Scientist: The target is the energy transducer TonB from Geothrix: MFNSPVQTPPALSTRIGAKALILVTIISSVNCAPQANKPLIEEPSKMTATINRPSILSFTPIPDIHRKEGAPKITGYAVIKLIVDSDGNPTELKPISGNPELQPYAMEWIKKVKFHPAKIITSTHPEGIMLGAYVHMKITWGKESNNFDIL

The starting minibinder is: NPDDEDGLPYKKGILKIQLDDGSYFYIYLYSPRWKSSIVKELKEYGFDEEAIERIIKVIEELIQQ

Predicted complex (target, then binder):
Amino acid sequence: MFNSPVQTPPALSTRIGAKALILVTIISSVNCAPQANKPLIEEPSKMTATINRPSILSFTPIPDIHRKEGAPKITGYAVIKLIVDSDGNPTELKPISGNPELQPYAMEWIKKVKFHPAKIITSTHPEGIMLGAYVHMKITWGKESNNFDIL
Amino acid sequence: NPDDEDGLPYKKGILKIQLDDGSYFYIYLYSPRWKSSIVKELKEYGFDEEAIERIIKVIEELIQQ
């Protein structure tokens, strides 16, 4: 009744790292004389699209935080999820993990960050089309210094 | 599959999506489920539904040139 998915489409959503290409080359040489009418995999199309995630345009220093005058700085981290919209503005900030006392300060600081928005680049849009995208940022207050990472 | 007479998108074969972390994935345009596959990948990459819809429309333009 149904075609069994005997030729399940190749892993349509499988993400391939750059290093995985070596294994494909070895398999290709083994199949030097396959049957002509049944290629499961055609040679890759020449169509390519490039997708860039949001990146940092500029940022201000992350201030030290003290619970009260004379107290040692608060240390720890906060992970914040946000949307960088197509104009590069941080929106919809949500705390995800880390020190709850630091989470509001992390969100306050992120609102001052300027981003390059995500974009998709194709031959029909070589300038790129700007997109909204989620970002996770980890803001760390260390004993000696403060830093951040896009996760 | 001889779909050249119909001009359907899947006769163009495969679209490579190059990501900025050096990884990539393929979209097999001959599959009737290529849009749902790209939705899955792009959500995991961090795009919202509106962005994914725009990406799909850009891909449809690319296919038809």
């Amino acid at each position: 009744m149904f075609n069994s998915p005997v030729q399940t489409p190749p892993a349509l959503s499988t993400r391939i790292g750059a290093k995985a290409l070596i294994l494909v080359t070895i398999i290709s040489s083994v199949n030097c004389a396959p049957q002509a009418n049944k290629p499961l995999i055609e040679e890759p199309s020449k169509m390519t699209a490039t997708i860039n995630r949001p990146s940092i345009l500029s940022f201000t220093p992350i201030p030290d935080i003290h619970r009260k005058e004379g107290a040692p700085k608060i240390t720890g981290y906060a992970v914040i999820k946000l949307i960088v919209d197509s104009d590069g503005n941080p929106t919809e900030l949500k705390p995800i993990s880390g020190n709850p006392e630091l989470q509001p300060y992390a969100m306050e600081w992120i609102k001052k960050v300027k981003f390059h928005p995500a974009k998709i680049i194709t031959s029909t849009h070589p300038e790129g089309i700007m997109l909204g995208a989620y970002v996770h940022m980890k803001i760390t207050w260390g004993k000696e210094s403060n830093n951040f990472d896009i996760l | 599959n001889p779909d050249d007479e119909d001009g359907l998108p899947y006769k163009k074969g495969i679209l490579k999506i190059q990501l900025d972390d050096g990884s990539y994935f393929y979209i097999y345009l001959y599959s009737p489920r290529w849009k749902s596959s790209i939705v899955k990948e792009l959500k995991e990459y961090g795009f919202d539904e509106e962005a994914i819809e725009r990406i799909i429309k850009v891909i449809e333009e690319l296919i038809q040139q």

Where do they meet?

Colleague: The binder's first strand pairs with the target strand spanning M47 to I51. The binder loop holding G46 and F47 meets target L131 to Y134, and its second helix lies near target I120 to I129. Every structure here, and every verdict on binding, is computed rather than measured.

Scientist: Take L15→R with K16→W, in the first strand. L15 rests against target M47 and T48, while K16 makes backbone hydrogen bonds with target M47 and A49.

Colleague: This variant underperforms in silico. The binder shifts, its arginine moves to target K46, and the tryptophan's backbone pairs with target T48. Losing the leucine's packing and disturbing the strand pairing could both contribute.

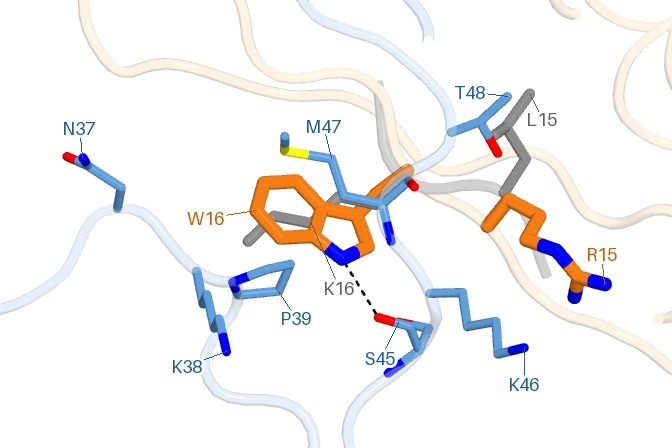
L15→R and K16→W near target K46, M47 and T48, with the old binder overlaid on the new pose, old side chains gray, new ones orange and target residues blue. Only one of the repeated predictions is pictured each time, with dashes for its possible hydrogen bonds; the text follows the consensus of the predictions, so the two can differ.

Scientist: What about Q18→E with L62→M? Q18 pairs through its backbone with target A49 and I51. L62, in the second helix, touches target M47 and T122.

Colleague: In silico it outperforms the starting design and becomes the parent sequence. Both positions keep their partners, E18 adds packing against target T48, and binder D21 gains a salt bridge to target R53. Flexible methionine may fit its hydrophobic patch better, but neither substitution is isolated.

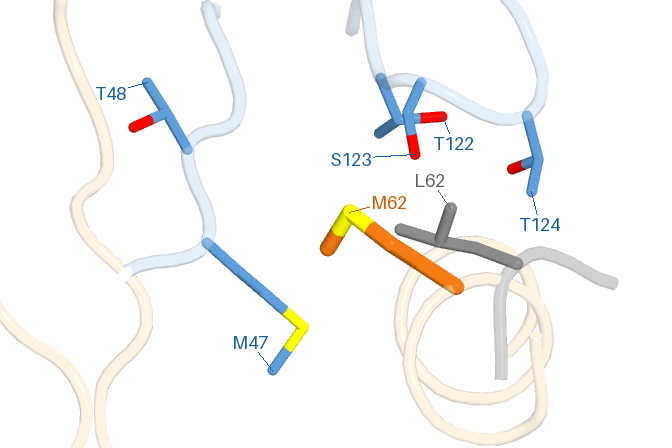
L62→M beside target M47, T48 and T122.

Scientist: And I14→F with E44→S? I14, in the first strand, touches target P44 and backbone-bonds to target M47. E44, in the first helix, forms a salt bridge with target R15.

Colleague: The variant matches the parent sequence in silico, so neither is kept. The pose moves, F14 only grazes target S45 and M47, and S44 has no lasting contact. That salt bridge seems dispensable.

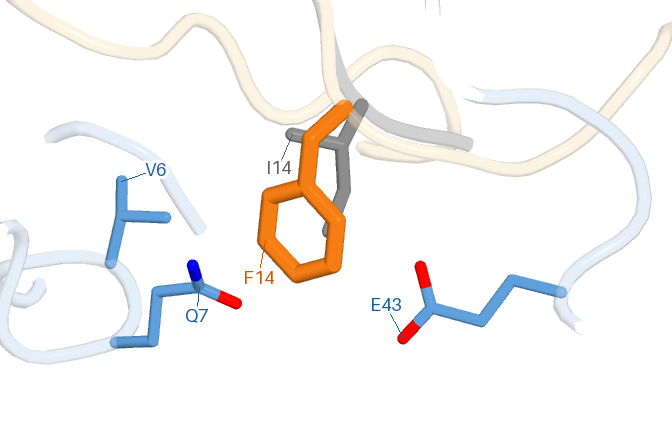
I14→F, with the old binder overlaid, and target V6, Q7 and E43.

Scientist: Suppose I14→M comes with S31→A, at a loop serine with no stable target contact.

Colleague: That pair underperforms in silico. The binder repositions, M14 merely brushes target S45 to M47, and binder D21 loses target R53. Phenylalanine also gave up isoleucine's contacts without a penalty, so their loss alone doesn't explain this.

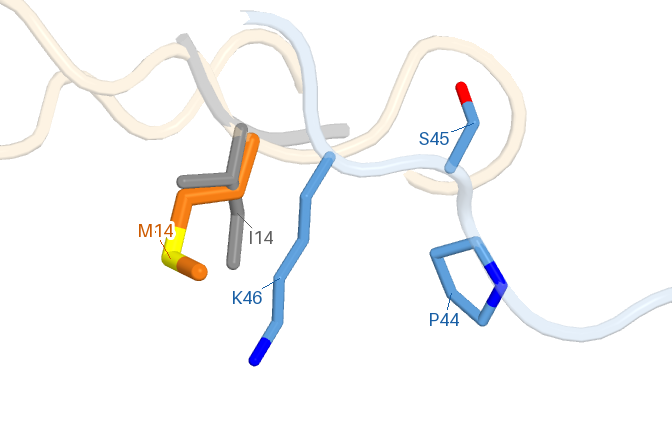
I14→M beside target P44, S45 and K46.

Scientist: How about E18→Q with F47→L? E18 touches target T48 alongside its strand pairing, and the F47 ring sits among target I51, A118, L131 and A133.

Colleague: In silico the result is about even, and the parent sequence stays. Q18 preserves the pairing, while L47 reaches only target I51. New contacts from binder Y45 to target I51 and R53 may compensate for the smaller side chain.

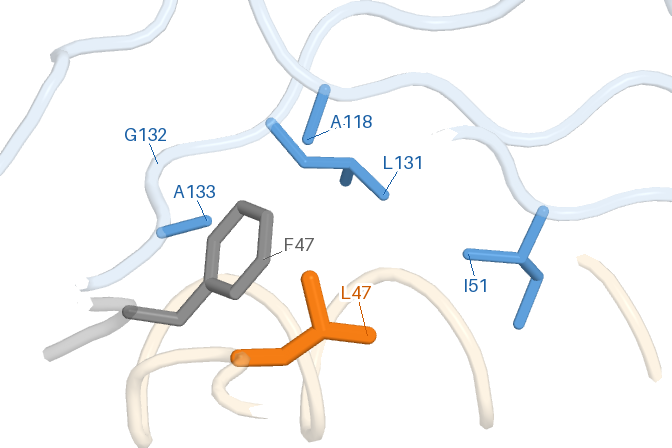
F47→L among target I51, A118, L131 and A133.

Scientist: Consider S37→A with E61→L. S37, in the first helix, skims target L12. E61, in the second, hydrogen-bonds to target H125.

Colleague: Here the variant underperforms in silico. Neither new residue holds a target contact, though hydrophobic packing grows elsewhere. Leucine cannot accept the histidine's hydrogen bond, which is the likelier cost.

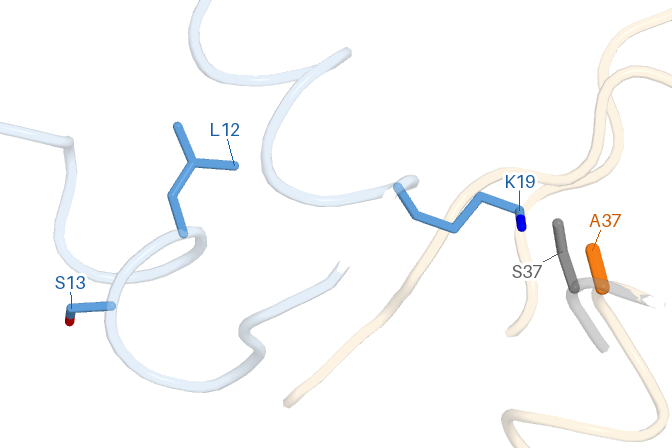
S37→A near target L12, S13 and K19.

Scientist: What of Y28→R with P32→E? Y28, in the second strand, lightly touches target A11, S13 and T14. P32 is a loop residue without a regular partner.

Colleague: The variant is level with the parent sequence in silico and is set aside. The pose changes, but neither new charge engages the target, suggesting these positions contribute little.

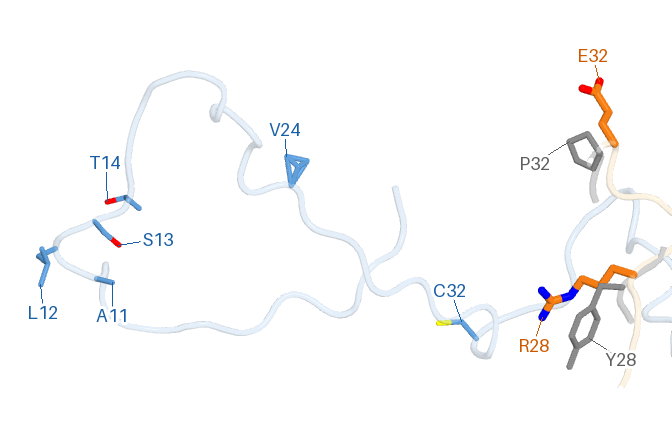
Y28→R and P32→E, with target A11 to T14, V24 and C32.

Scientist: And F25→H with A51→G? F25, in the second strand, grazes target T14 and R15. A51, in the second helix, leans on target L131.

Colleague: There is no clear difference in silico, so both are dropped. H25 stays marginal, and G51 scarcely reaches target L131. Added packing from binder I59, M62 and I63 may offset the missing methyl group.

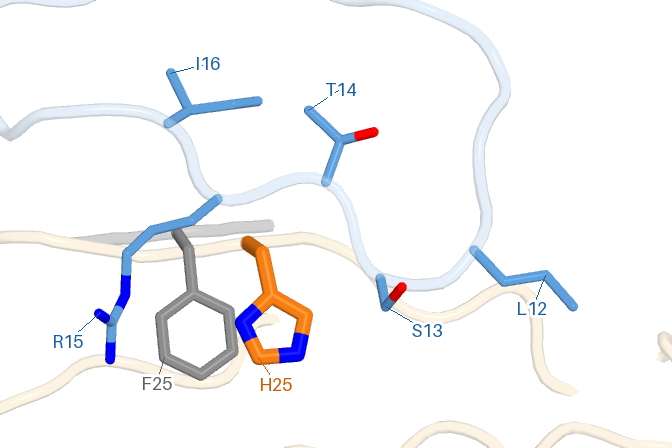
F25→H near target L12 to I16.

Scientist: Take I17→T with Y45→F. I17, in the paired strand, lies against target I51. Y45, in the first helix, just reaches target R53.

Colleague: Together they underperform in silico. T17 still meets target I51, while F45 has no persistent contact. A polar hydroxyl probably suits that hydrophobic neighbor poorly, though removing tyrosine's hydroxyl may also matter.

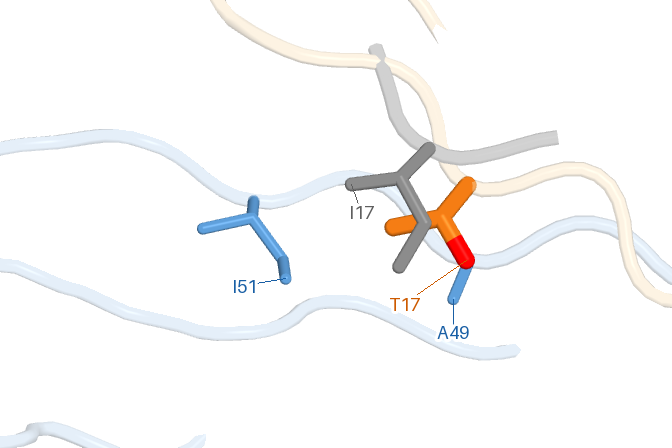
I17→T beside target A49 and I51.

Scientist: What happens with E18→Y and Y28→V? E18 pairs with target A49 and I51 and touches T48, while Y28 skims target A11, S13 and T14.

Colleague: The variant ties in silico, leaving the parent sequence in place. Despite a shifted pose, Y18 keeps glutamate's contacts, and V28 makes no lasting ones. Position 18 seems to work mainly through its backbone, which would explain why glutamine also fits.

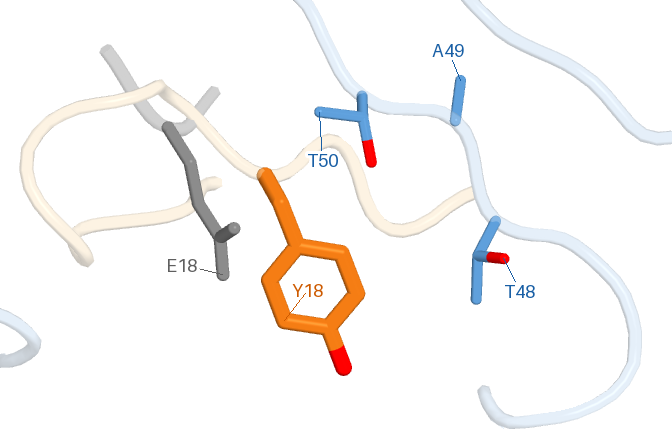
E18→Y beside target T48, A49 and T50.

Scientist: How about L19→M with R54→K? L19, in the first strand, contacts target I51. R54, in the second helix, hydrogen-bonds to the backbone of target M130.

Colleague: This one outperforms the parent sequence in silico and replaces it. M19 spans target I51 and R53, and K54 lies against target L131. Methionine's reach and lysine's flexible carbon chain plausibly improve packing, though their shares can't be separated.

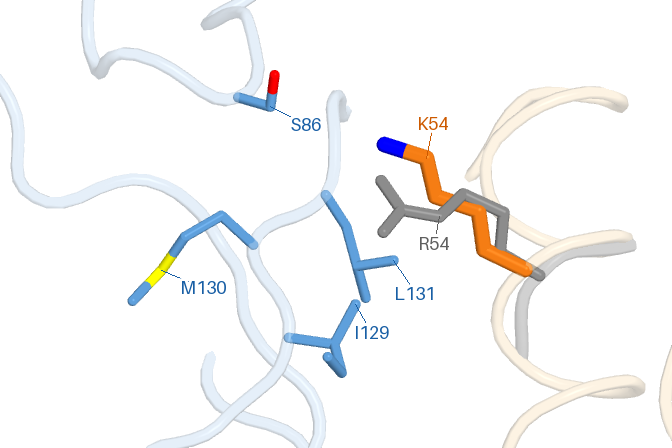
R54→K near target I129, M130 and L131.

Scientist: And K16→E with I17→V? K16 backbone-bonds to target M47 and A49, and I17 touches target I51.

Colleague: In silico they perform comparably to the parent sequence and aren't carried forward. E16 keeps the pairing and adds a salt bridge to target K46, and V17 still contacts target I51. The pose shifts and binder I14 leaves target P44, perhaps canceling any gain. Valine is threonine's size, which hints that polarity mattered at 17.

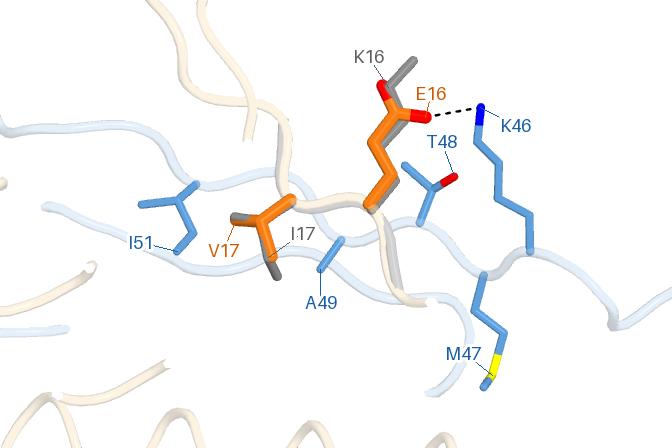
K16→E and I17→V, with the old binder overlaid, along target K46 to A49 and I51.

Scientist: Consider Y28→N with E44→K. In this parent sequence, neither old residue holds a target contact.

Colleague: Performance in silico is essentially unchanged, and the parent sequence stands. The binder moves, but neither replacement finds a partner. Even reversing the charge at 44 appears tolerable.

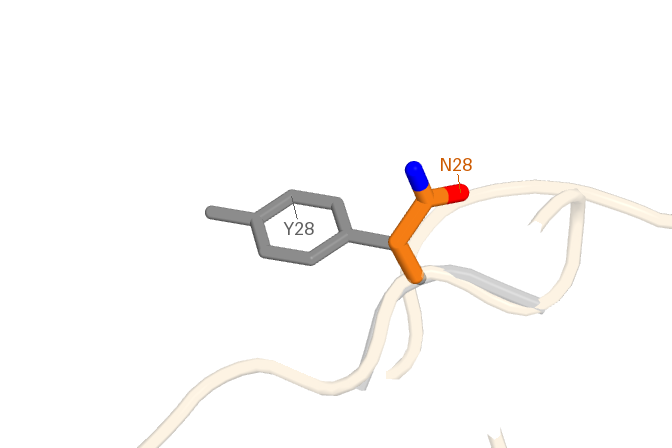
Y28→N, with the old binder overlaid and no target residue near enough to draw.

Scientist: What about Y26→F with L29→E? Y26, in the second strand, has no stable partner, and the loop residue L29 sits against target M47.

Colleague: The pair underperforms in silico. In a shifted pose, F26 brushes target L23 and V24, and E29 loses target M47. A carboxylate probably suits that nonpolar spot poorly. However, the contact also disappeared in variants that held level, so its loss can't be the whole explanation.

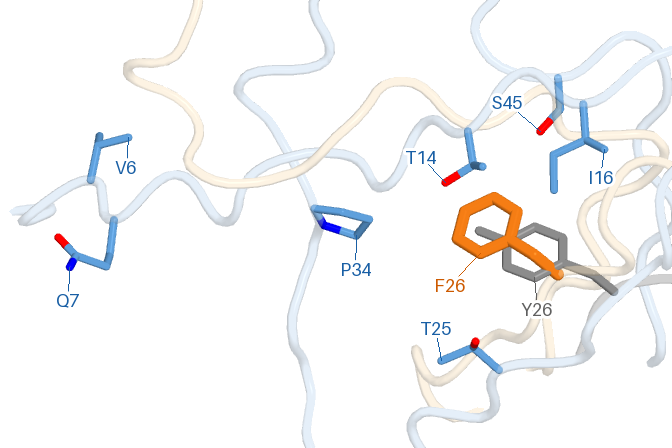
Y26→F, with target residues including T14, I16 and T25.

Scientist: Take V39→A with D48→P. V39, in the first helix, makes no regular target contact. D48, in the loop after F47, barely reaches target G132 and Y134.

Colleague: In silico this outperforms the parent sequence, and both substitutions are kept. The pose adjusts and P48 settles against target G132, A133 and Y134. Proline likely offers a nonpolar surface and stiffens the loop. A39 stays off the target, but could act through the binder's fold.

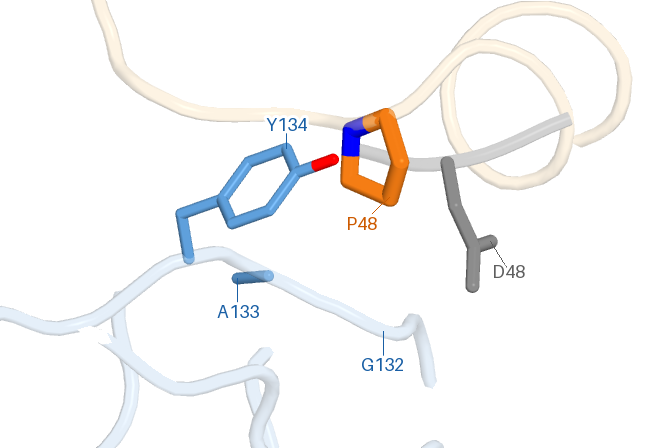
D48→P beside target G132, A133 and Y134.

Scientist: And K16→T with G46→F? K16 pairs with target M47 and A49, and G46, in that same loop, backbone-bonds to target Y134.

Colleague: It underperforms in silico. Both keep their backbone bonds, and F46 adds packing on target Y134 and H136, but the binder shifts and its I14 loses target P44. The loop may need a backbone shape that glycine adopts more easily, although threonine could also be responsible.

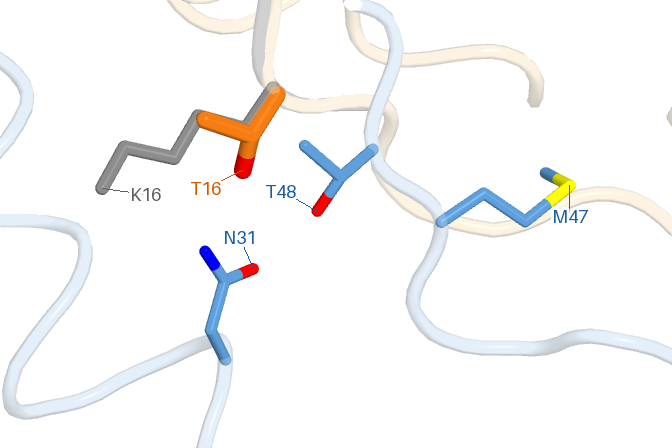
K16→T, with the old binder overlaid, near target N31, M47 and T48.

Scientist: Which design comes out best overall?

Colleague: The one carrying Q18→E, L19→M, V39→A, D48→P, R54→K and L62→M. It outperforms the starting design in silico by a wide margin, with a confidently predicted interface: NPDDEDGLPYKKGILKIEMDDGSYFYIYLYSPRWKSSIAKELKEYGFPEEAIEKIIKVIEEMIQQ

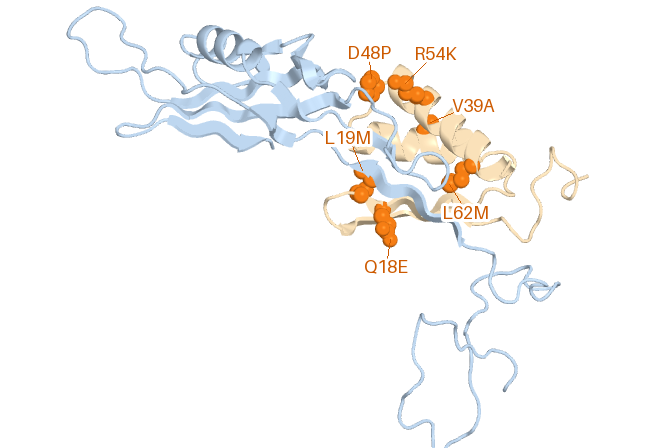
The final complex, with the target pale blue, the binder pale orange and side chains that differ from the start as orange spheres.

Scientist: So what does this target want from a binder?

Colleague: The predictions favor a strand, binder residues 14 to 20, paired with target M47 to I51. It carries nonpolar side chains at 14, 15, 17 and 19, while 16 and 18 tolerate more variety. Binder D20 and D21 supply acidic partners for target R53.

In the loop, they favor glycine at 46, a large hydrophobic residue at 47 and proline at 48, against target L131 to Y134. Along the second helix, binder K54, I55, V58 and M62 cover target L131, I120, I129, T122 and M47, and binder E61 hydrogen-bonds to target H125. Binder positions 28, 32 and 44 look permissive.

They disfavor variants with charged or polar residues at binder 15, 17 or 29, leucine at 61, methionine at 14, or bulk at 46. Each of those substitutions came paired with another, so the individual warnings remain inferences.